# Editing a helical minibinder against an H2TH-domain protein

The surface this binder covers is mostly helical, with aromatic and aliphatic side chains bordered by lysines, glutamates and short loops. It belongs to a DNA glycosylase/AP lyase H2TH DNA-binding domain-containing protein from Bacillota, and the sequence shown may be a single domain.

Target: MLDKARSKIDPLSDKFDFEYFKSLYSEEEKKISIKEFLATKQRIPGLGNGVLQDILFIAKIHPRRKMGTLSKEEFFALYTCVKNTLKEMTDKGGRDTEKDLFGNNGGYCTKLSAKTINDPCKVCEGNIIKEAYMGGNIYYCPNCQKK

Starting binder: GEEEREREALQLISEAKAAAKRGDEKEIEEKAQQLAEALRNPKVSEKIEDALLEMYGELTYLAAQLALERSR

Backbone model:
């Protein structure tokens, strides 16, 4: 139990490199969705449902897409987007949809969230889709994010 | 042979870095596509393949950021 907590590397650490990210993925994960991979089993500390939306939007990957269909370059781009988006969110004091202990909203402007669902997609101006999936809401642009 | 393919990959990486520095969204997207095509059948060393992958990830993230800036 303590060993499990210590074996998970913080995604903001330099130790969370591509080899480590790759080590989180095995044959068991081929059939699960990207959302399930990112947001379950504490694989990536601090990456929950609200965080993954913008990561997947930037990586152009649909949240229901199965991990085994990712090309090698798509898998690397997912890694890059995990690192860079989490760093930006942290640097800006969290997402604009969440409050800190003092009631202040974070400074990171979410692109896919309850705040933005009625806005056109910021990239293609198409409609954003909201669906219930795996115990929470997913938001995605069907034009930009490949299933 | 392999030397020519590795030279071409290194040239593509160099061009991708230059495109990133210029910051032109369309040029960056074109280089990202070229990187993806090179990665389908790389025929290069693992070290160079990793460099291609890294460059692809960087361009993908940068292109998205530029698109978001354009929409504001």
């Amino acid at each position: 139990m303590l060993d499990k907590a210590r074996s998970k590397i913080d995604p903001l650490s330099d130790k969370f490199d591509f080899e480590y990210f790759k080590s989180l993925y095995s044959e068991e994960e081929k059939k699960i969705s990207i959302k399930e991979f990112l947001a379950t089993k504490q694989r990536i500390p601090g990456l929950g449902n609200g965080v993954l939306q913008d990561i997947l939007f930037i990586a152009k990957i649909h949240p229901r897409r199965k991990m085994g269909t990712l090309s090698k370059e798509e898998f690397f781009a997912l890694y890059t987007c995990v690192k860079n988006t989490l760093k930006e969110m942290t640097d800006k004091g969290g997402r604009d949809t969440e409050k800190d202990l003092f009631g202040n909203n974070g400074g990171y402007c979410t692109k896919l969230s309850a705040k933005t669902i009625n806005d056109p997609c910021k990239v293609c101006e198409g409609n954003i889709i909201k669906e219930a999936y795996m115990g929470g809401n997913i938001y995605y642009c069907p034009n930009c994010q490949k299933k | 042979g392999e030397e020519e393919r590795e030279r071409e990959a290194l040239q593509l990486i160099s061009e991708a870095k230059a495109a990133a520095k210029r910051g032109d969204e369309k040029e960056i997207e074109e280089k990202a596509q070229q990187l993806a095509e090179a990665l389908r059948n790389p025929k290069v060393s693992e070290k160079i393949e990793d460099a291609l992958l890294e460059m692809y990830g960087e361009l993908t993230y940068l292109a998205a950021q530029l698109a978001l800036e354009r929409s504001r």

All structures and binding outcomes here come from computation, not experiment.

The 72-residue minibinder lays its third helix across the target, from Lys72 and Phe76 past Ile58 to Val123. Edited residues always belong to the binder, and the residues they touch belong to the target. Each design is built from and compared with the running best, initially the starting binder.

## G57H

The binder's Gly57 only grazes the target's Phe76, Ala77 and Thr80. What happens when it becomes histidine?

G57H is predicted to impair binding severely, and no reliable bound arrangement emerges. Glycine has no side chain, so its faint contacts may mean that the helices lie too close to admit a ring.

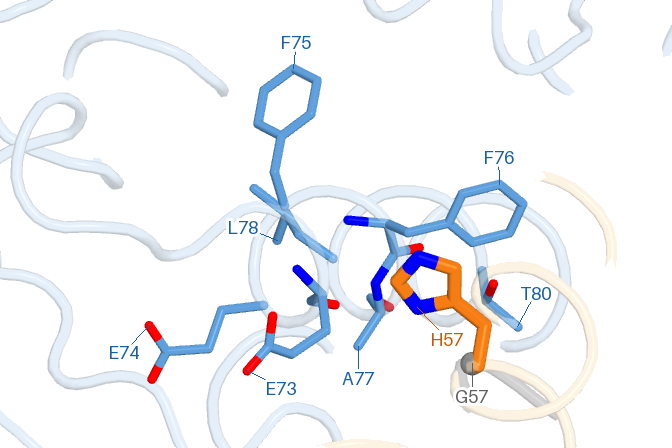
G57H overlaid on the earlier pose near Phe76, Ala77 and Thr80, with old side chains gray, new ones orange and target residues blue. In every panel, a dashed line is a polar contact in that particular model; only those that persist from model to model count as bonds in the text.

## L53K/E54H/Q65E/A67S

Leu53 rests against the target's Lys72, Glu73 and Phe76, and Glu54 against Phe76. Gln65 brushes Ile58 and Glu88, while Ala67 meets Val123. How do polar replacements fare?

The set is predicted to be very damaging, leaving the binder's placement uncertain. Lys53 near Lys72 and Glu65 near Glu88 could both bring repulsion, though neither is tested separately.

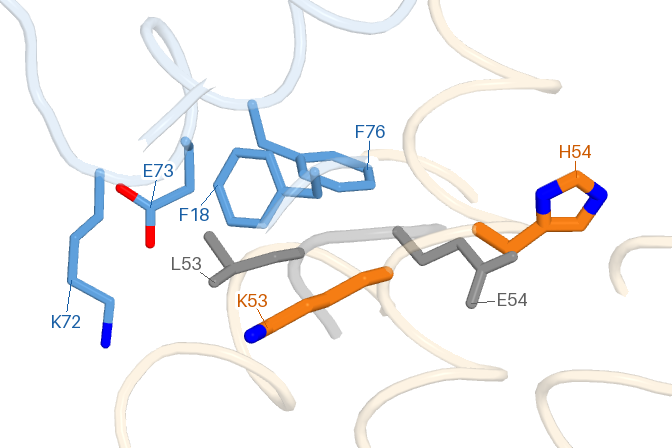
L53K and E54H with the target's Phe18, Lys72, Glu73 and Phe76.

## G57F/S71E

Gly57 skims the target around Ala77, and Ser71 hydrogen-bonds to the backbone of Lys122. What do phenylalanine and glutamate do here?

Predicted binding falls sharply, with no dependable pose. A second ring at position 57 fits the idea of crowding, but losing the serine hydroxyl may also matter.

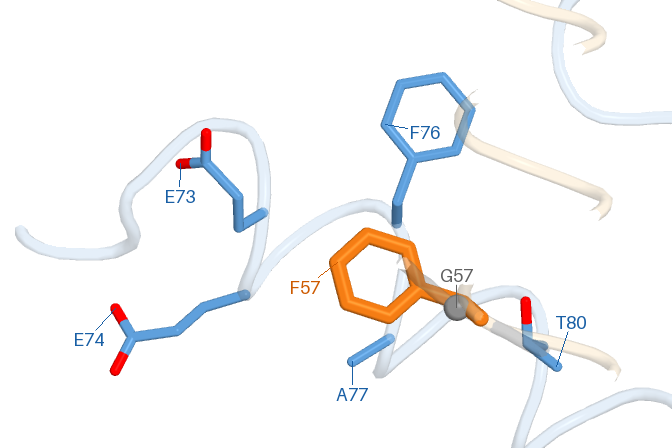
G57F beside the target's Phe76, Ala77 and Thr80.

## T60L/Y61T/R70W/S71W

Thr60 touches the target's Ala77. Tyr61 lies across Ile58, Cys81 and Asn84 and hydrogen-bonds to Glu88. Arg70 grazes Val123, and Ser71 bonds to Lys122. What follows from redistributing their bulk?

These edits are predicted to impair binding greatly, and the complex is unresolved. Threonine probably cannot cover the tyrosine's patch, although the larger side chains could also be responsible.

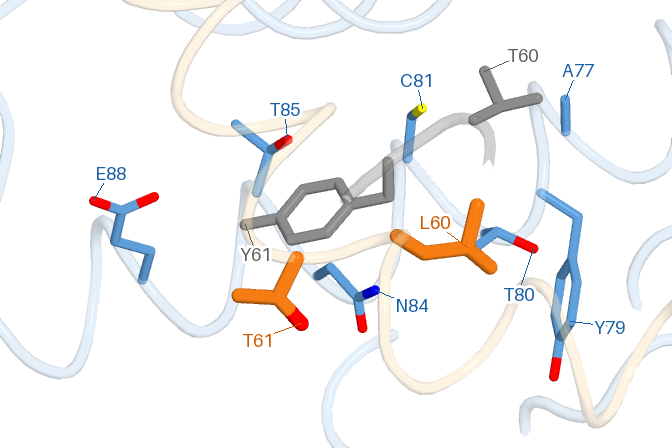
Y61T and T60L overlaid on the earlier pose near Ala77, Cys81, Asn84 and Glu88.

## T60I/Y61I/L68D/R70W

Thr60 meets Ala77, Tyr61 covers the Cys81 patch, Leu68 leans on Lys111, and Arg70 brushes Val123. How does the target receive two isoleucines, an aspartate and a tryptophan?

The combination is predicted to be highly damaging and yields no trustworthy pose. Aspartate could pair with lysine, but it gives up leucine's nonpolar surface. Removing the tyrosine ring is another possible cause.

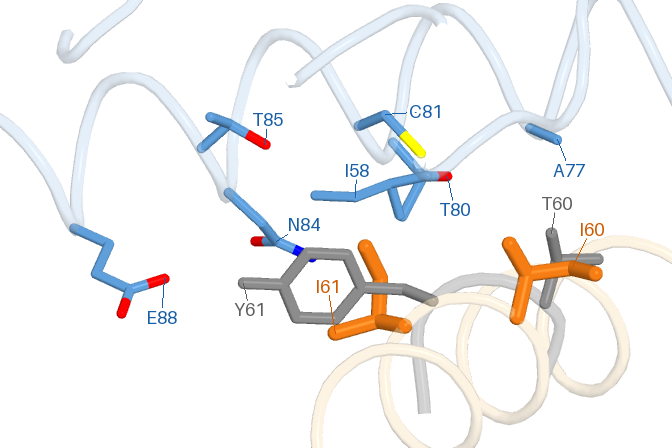
Y61I and T60I with the target's Ile58, Ala77, Cys81 and Glu88.

## E54L

The binder's Glu54 lies against the target's Phe76. Does leucine suit this aromatic neighbor?

E54L is predicted to impair binding markedly. Leu54 reaches Phe18 and Tyr79 as well as Phe76, but the binder's Tyr56 and Thr60 leave Ala77, Ala36 leaves Glu73, and Asp50 approaches the like-charged Glu19. The local gain seems to shift the binder at a cost elsewhere.

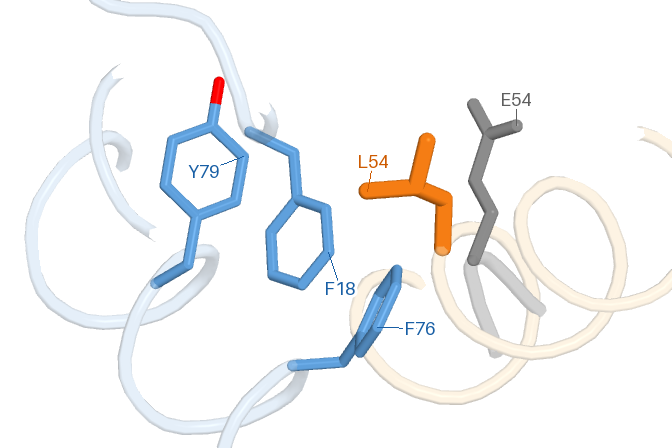
E54L among the target's Phe18, Phe76 and Tyr79.

## L68I

Leu68 contacts the target's Lys111. Does its isomer, isoleucine, behave differently?

L68I is predicted to improve binding and becomes the running best. Ile68 keeps Lys111 and adds the target's Phe57. Branching nearer the backbone probably presents its nonpolar surface better to that ring.

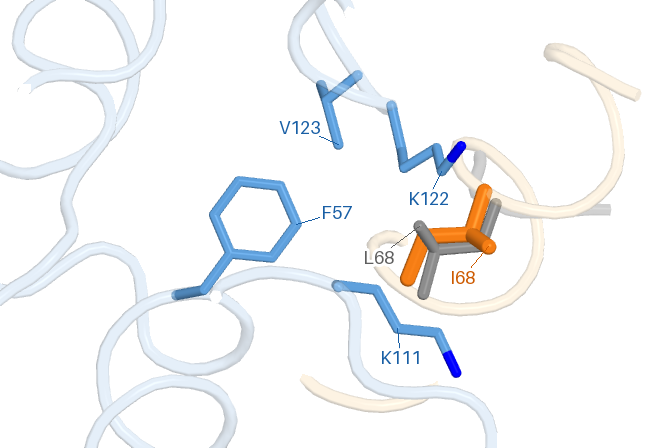
L68I with the target's Phe57, Lys111, Lys122 and Val123.

## T60W/A67F

Thr60 sits against the target's Ala77, and Ala67 against Val123. What comes of making both aromatic?

A large loss of binding is predicted, with no convincing docked structure. Either ring may hold the helix away from the target.

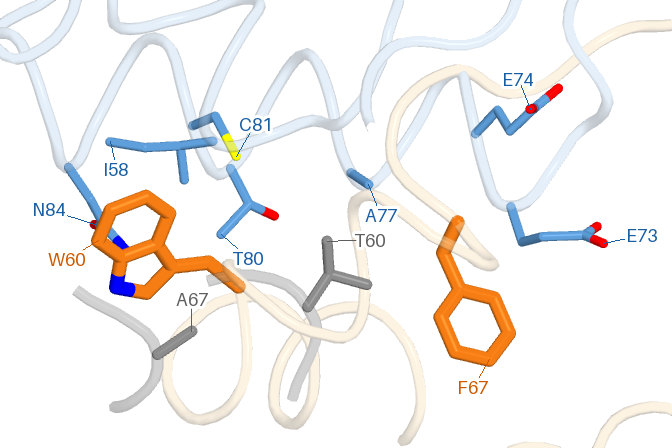
T60W and A67F overlaid on the earlier pose near Ile58, Ala77 and Cys81.

## A64T

The binder's Ala64 touches the target's Ile58. What does threonine's extra methyl and hydroxyl do?

A64T is predicted to be damaging. Thr64 still meets Ile58, and Ile68 gains Lys122, but the binder's Ala36, Tyr56 and Thr60 lose contacts with Glu73 or Ala77. With these neighbors, the added bulk may tilt the helix.

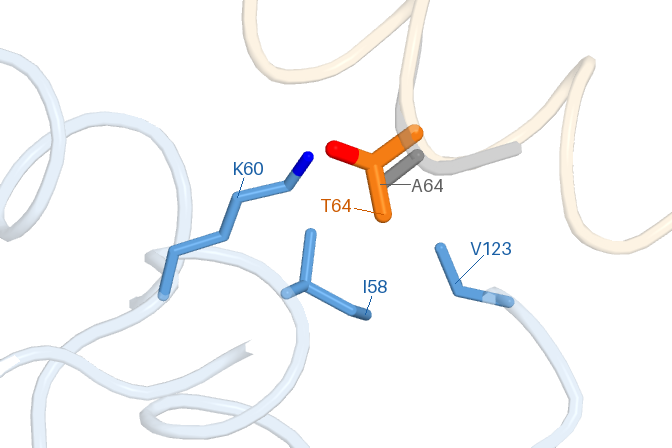
A64T near the target's Ile58, Lys60 and Val123.

## E58L

Glu58 makes only glancing contact with the target's Thr80. How does leucine compare?

This edit is predicted to impair binding heavily. Leu58 is no more engaged than the glutamate. Ile68 gains Lys122, while the same Glu73 and Ala77 contacts disappear as with A64T. The local contacts do not explain so large a change.

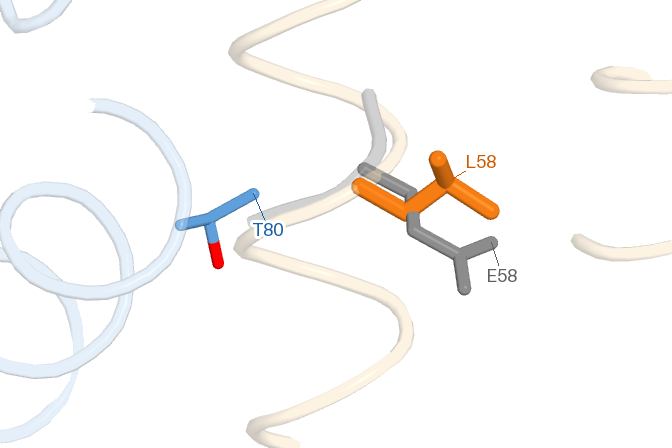
E58L beside the target's Thr80.

## L39Y/L53N/A64N/A67S

Leu39, on the binder's second helix, grazes Glu73. Leu53 covers Lys72, Glu73 and Phe76, Ala64 meets Ile58, and Ala67 meets Val123. What happens when all gain polar groups?

The edits are predicted to be severely damaging, and no pose can be trusted. Polar groups against nonpolar surfaces may shed water without finding new partners, though no single edit can be blamed.

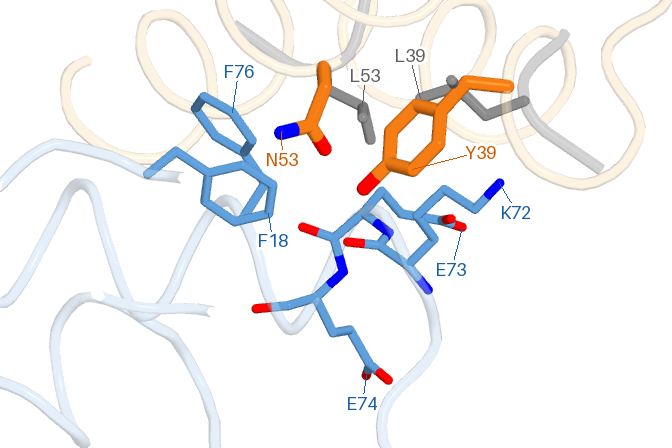
L53N and L39Y overlaid on the earlier pose near Lys72, Glu73 and Phe76.

## A36D/L53A

Ala36 and Leu53 both touch the target's Glu73, and Leu53 also reaches Lys72 and Phe76. What is the effect of adding an acid and shortening the leucine?

Modelled binding is far weaker, with the binder's position undetermined. Asp36 may repel Glu73, and Ala53 may leave a gap over Phe76.

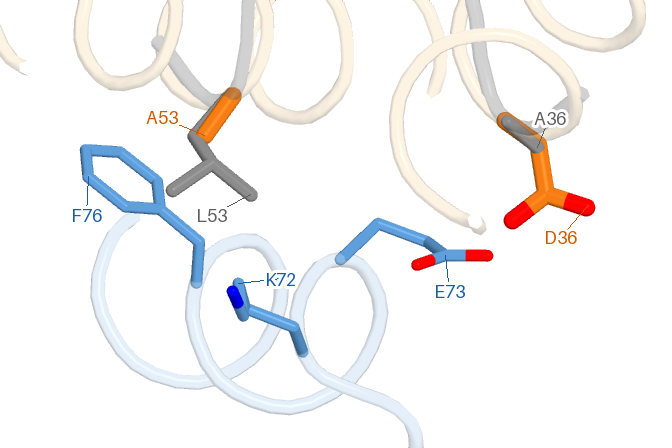
L53A and A36D overlaid on the earlier pose near Lys72, Glu73 and Phe76.

## T60V/A64T

Thr60 contacts the target's Ala77, and Ala64 its Ile58. What if position 60 loses a hydroxyl as position 64 gains one?

The pair is predicted to be advantageous and joins L68I in the running best. Val60 touches Ala59 as well as Ala77, Thr64 hydrogen-bonds to the Ile58 backbone, and Ile68 adds Lys122.

Since A64T alone was unfavorable, valine changes the result, perhaps by seating the helix so that the hydrogen bond can form. T60V is never tested alone, so its independent effect is unknown.

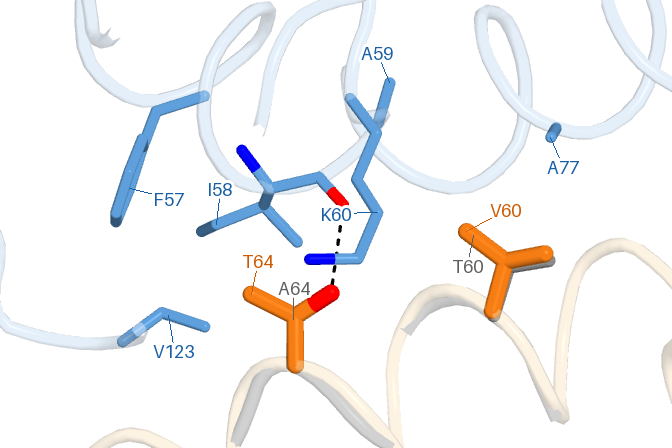
T60V and A64T with the target's Ile58, Ala59 and Ala77.

## L53A/V60T/T64A/I68L

Leu53 covers Lys72, Glu73 and Phe76, Val60 meets Ala59 and Ala77, Thr64 bonds to Ile58, and Ile68 reaches Phe57, Lys111 and Lys122. What happens when position 53 shrinks and the others revert?

This design is predicted to impair binding substantially. Ala53 loses Glu73, Thr60 loses Ala59, Leu68 loses Phe57, and the backbone hydrogen bond vanishes. The binder's Asp50 also nears Glu19. New contacts from Leu39 to Glu73 and Glu49 to Lys72 apparently cannot compensate.

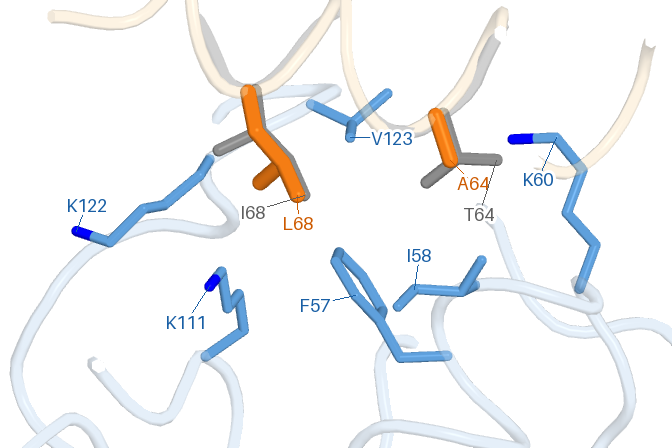
I68L and T64A near the target's Phe57, Ile58, Lys111 and Lys122.

## A63S

The binder's Ala63 has no consistent partner on the target. Does a hydroxyl matter here?

A63S is predicted to be tolerated, with essentially no change, and is not carried forward. Ser63 brushes the target's Lys60, while Tyr61 loses its hydrogen bond to Glu88. That bond may therefore contribute little.

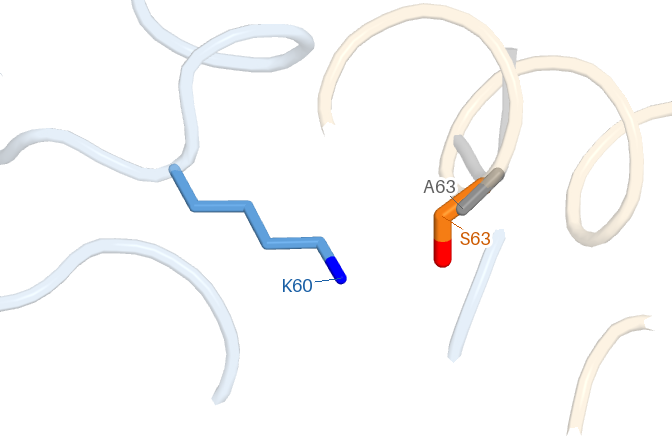
A63S beside the target's Lys60.

## E54V/A67F

Glu54 rests on the target's Phe76, and Ala67 on Val123. How do valine and phenylalanine fare in their places?

Together they are predicted to be strongly damaging, and no credible complex forms. Each echoes an earlier unfavorable design, so both a nonpolar residue at 54 and bulk at 67 are suspects.

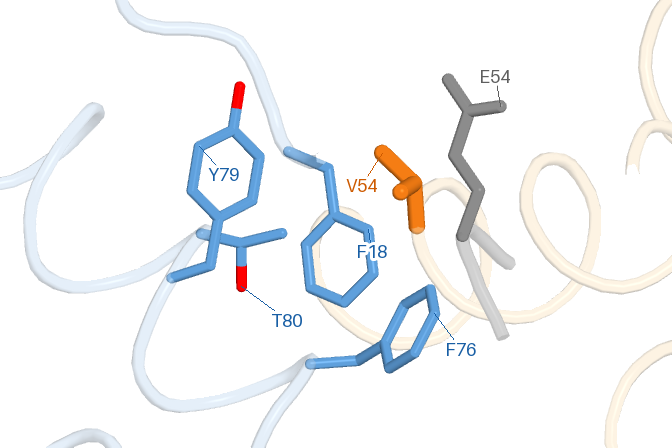
E54V with the target's Phe18, Phe76, Tyr79 and Thr80.

## A67L

Ala67 meets the target's Val123. What does leucine do as the only edit?

A67L is predicted to impair binding greatly. Leu67 touches the same valine and gains no other partner. The contacts do not explain the loss, though a space suited to a methyl group would fit the results with both leucine and phenylalanine.

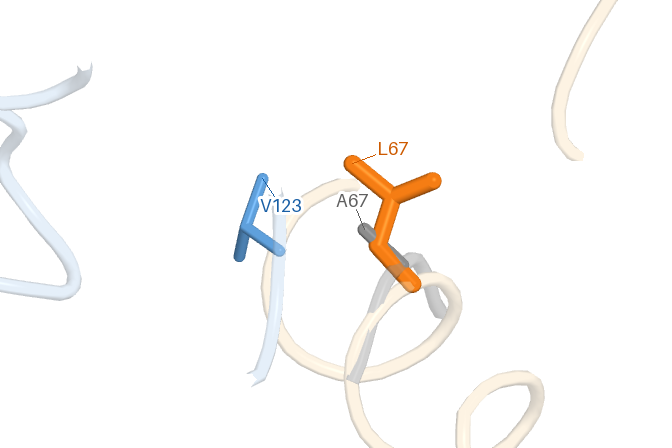
A67L against the target's Val123.

## A36R/D50M/A63S/Q65K

In the running best, Ala36 only skims Glu73, Asp50 and Ala63 lack steady partners, and Gln65 grazes Ile58 and Glu88. What do these edits around the rim bring?

The set is predicted to improve binding, and all of it enters the running best. Arg36 lies against Glu73, and Met50 reaches Phe18 and Phe76. Lys65 forms a salt bridge with Glu88, although it also nears the like-charged Lys111. Ser63 remains unpaired, and Tyr61 loses its bond to Glu88.

Matching positive groups to acids and methionine to rings plausibly helps. A63S alone was neutral, and the other edits cannot be credited individually.

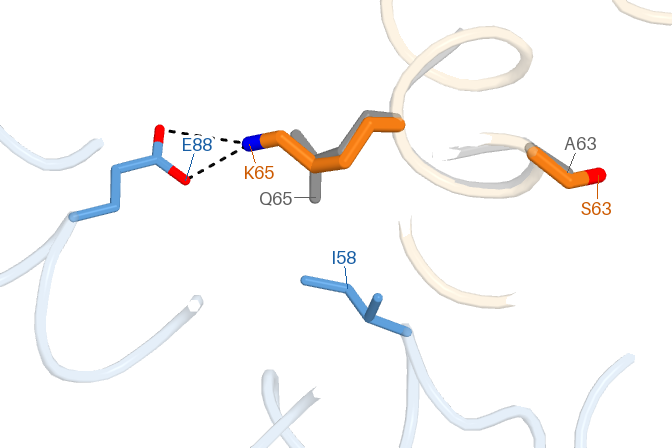
Q65K and A63S with the target's Ile58 and Glu88.

## E54Q/Y61Q

Glu54 touches the target's Phe76, while Tyr61 spans Ile58, Cys81 and Asn84. What happens with glutamine at both?

The pair is predicted to be very damaging. Both glutamines keep those neighbors, and Gln61 adds hydrogen bonds to Thr80 and Asn84. Elsewhere, Ser63 bonds to Lys60, Thr64 meets Phe57 and Ser71 settles against Lys122, but Val60 leaves Ala77. These gains may not replace a broad aromatic face, though the lost charge at 54 could also matter.

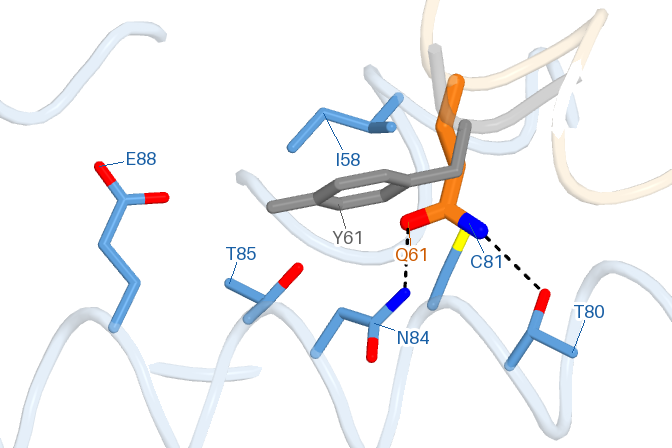
Y61Q with the target's Ile58, Thr80, Cys81 and Asn84.

## What this target wants from a binder

The best design carries A36R/D50M/T60V/A63S/A64T/Q65K/L68I. It is predicted to bind far better than the starting binder, with a confidently modelled interface.

Final binder: GEEEREREALQLISEAKAAAKRGDEKEIEEKAQQLREALRNPKVSEKIEMALLEMYGELVYLSTKLAIERSR

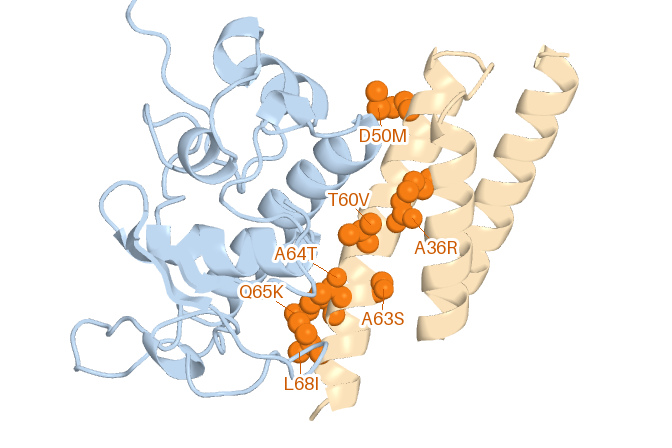
The final complex, with the target pale blue, the binder pale orange and side chains that differ from the start as orange spheres.

The predictions favor a close-fitting third helix. The binder's Leu53 covers the target's Phe76, Tyr56 meets Glu73 and Ala77, and Tyr61 spans Ile58 and Cys81. Every design replacing Leu53 or Tyr61 fares much worse, though always with other edits present. Compact, branched side chains suit the rest: Val60 between Ala59 and Ala77, paired with Thr64 at the Ile58 backbone, and Ile68 against Phe57.

Around the rim, the favored design places methionine at 50 against Phe18 and Phe76, and complementary charges with Arg36 near Glu73, Glu49 at Lys72 and Lys65 at Glu88. Ser71 keeps its hydrogen bond to the Lys122 backbone.

The predictions argue against rings in place of Gly57, bulk in place of Ala67, and leucine in place of Glu54 or Glu58. They also disfavor gaining a local contact while the helix loses its hold on the target's Ala77.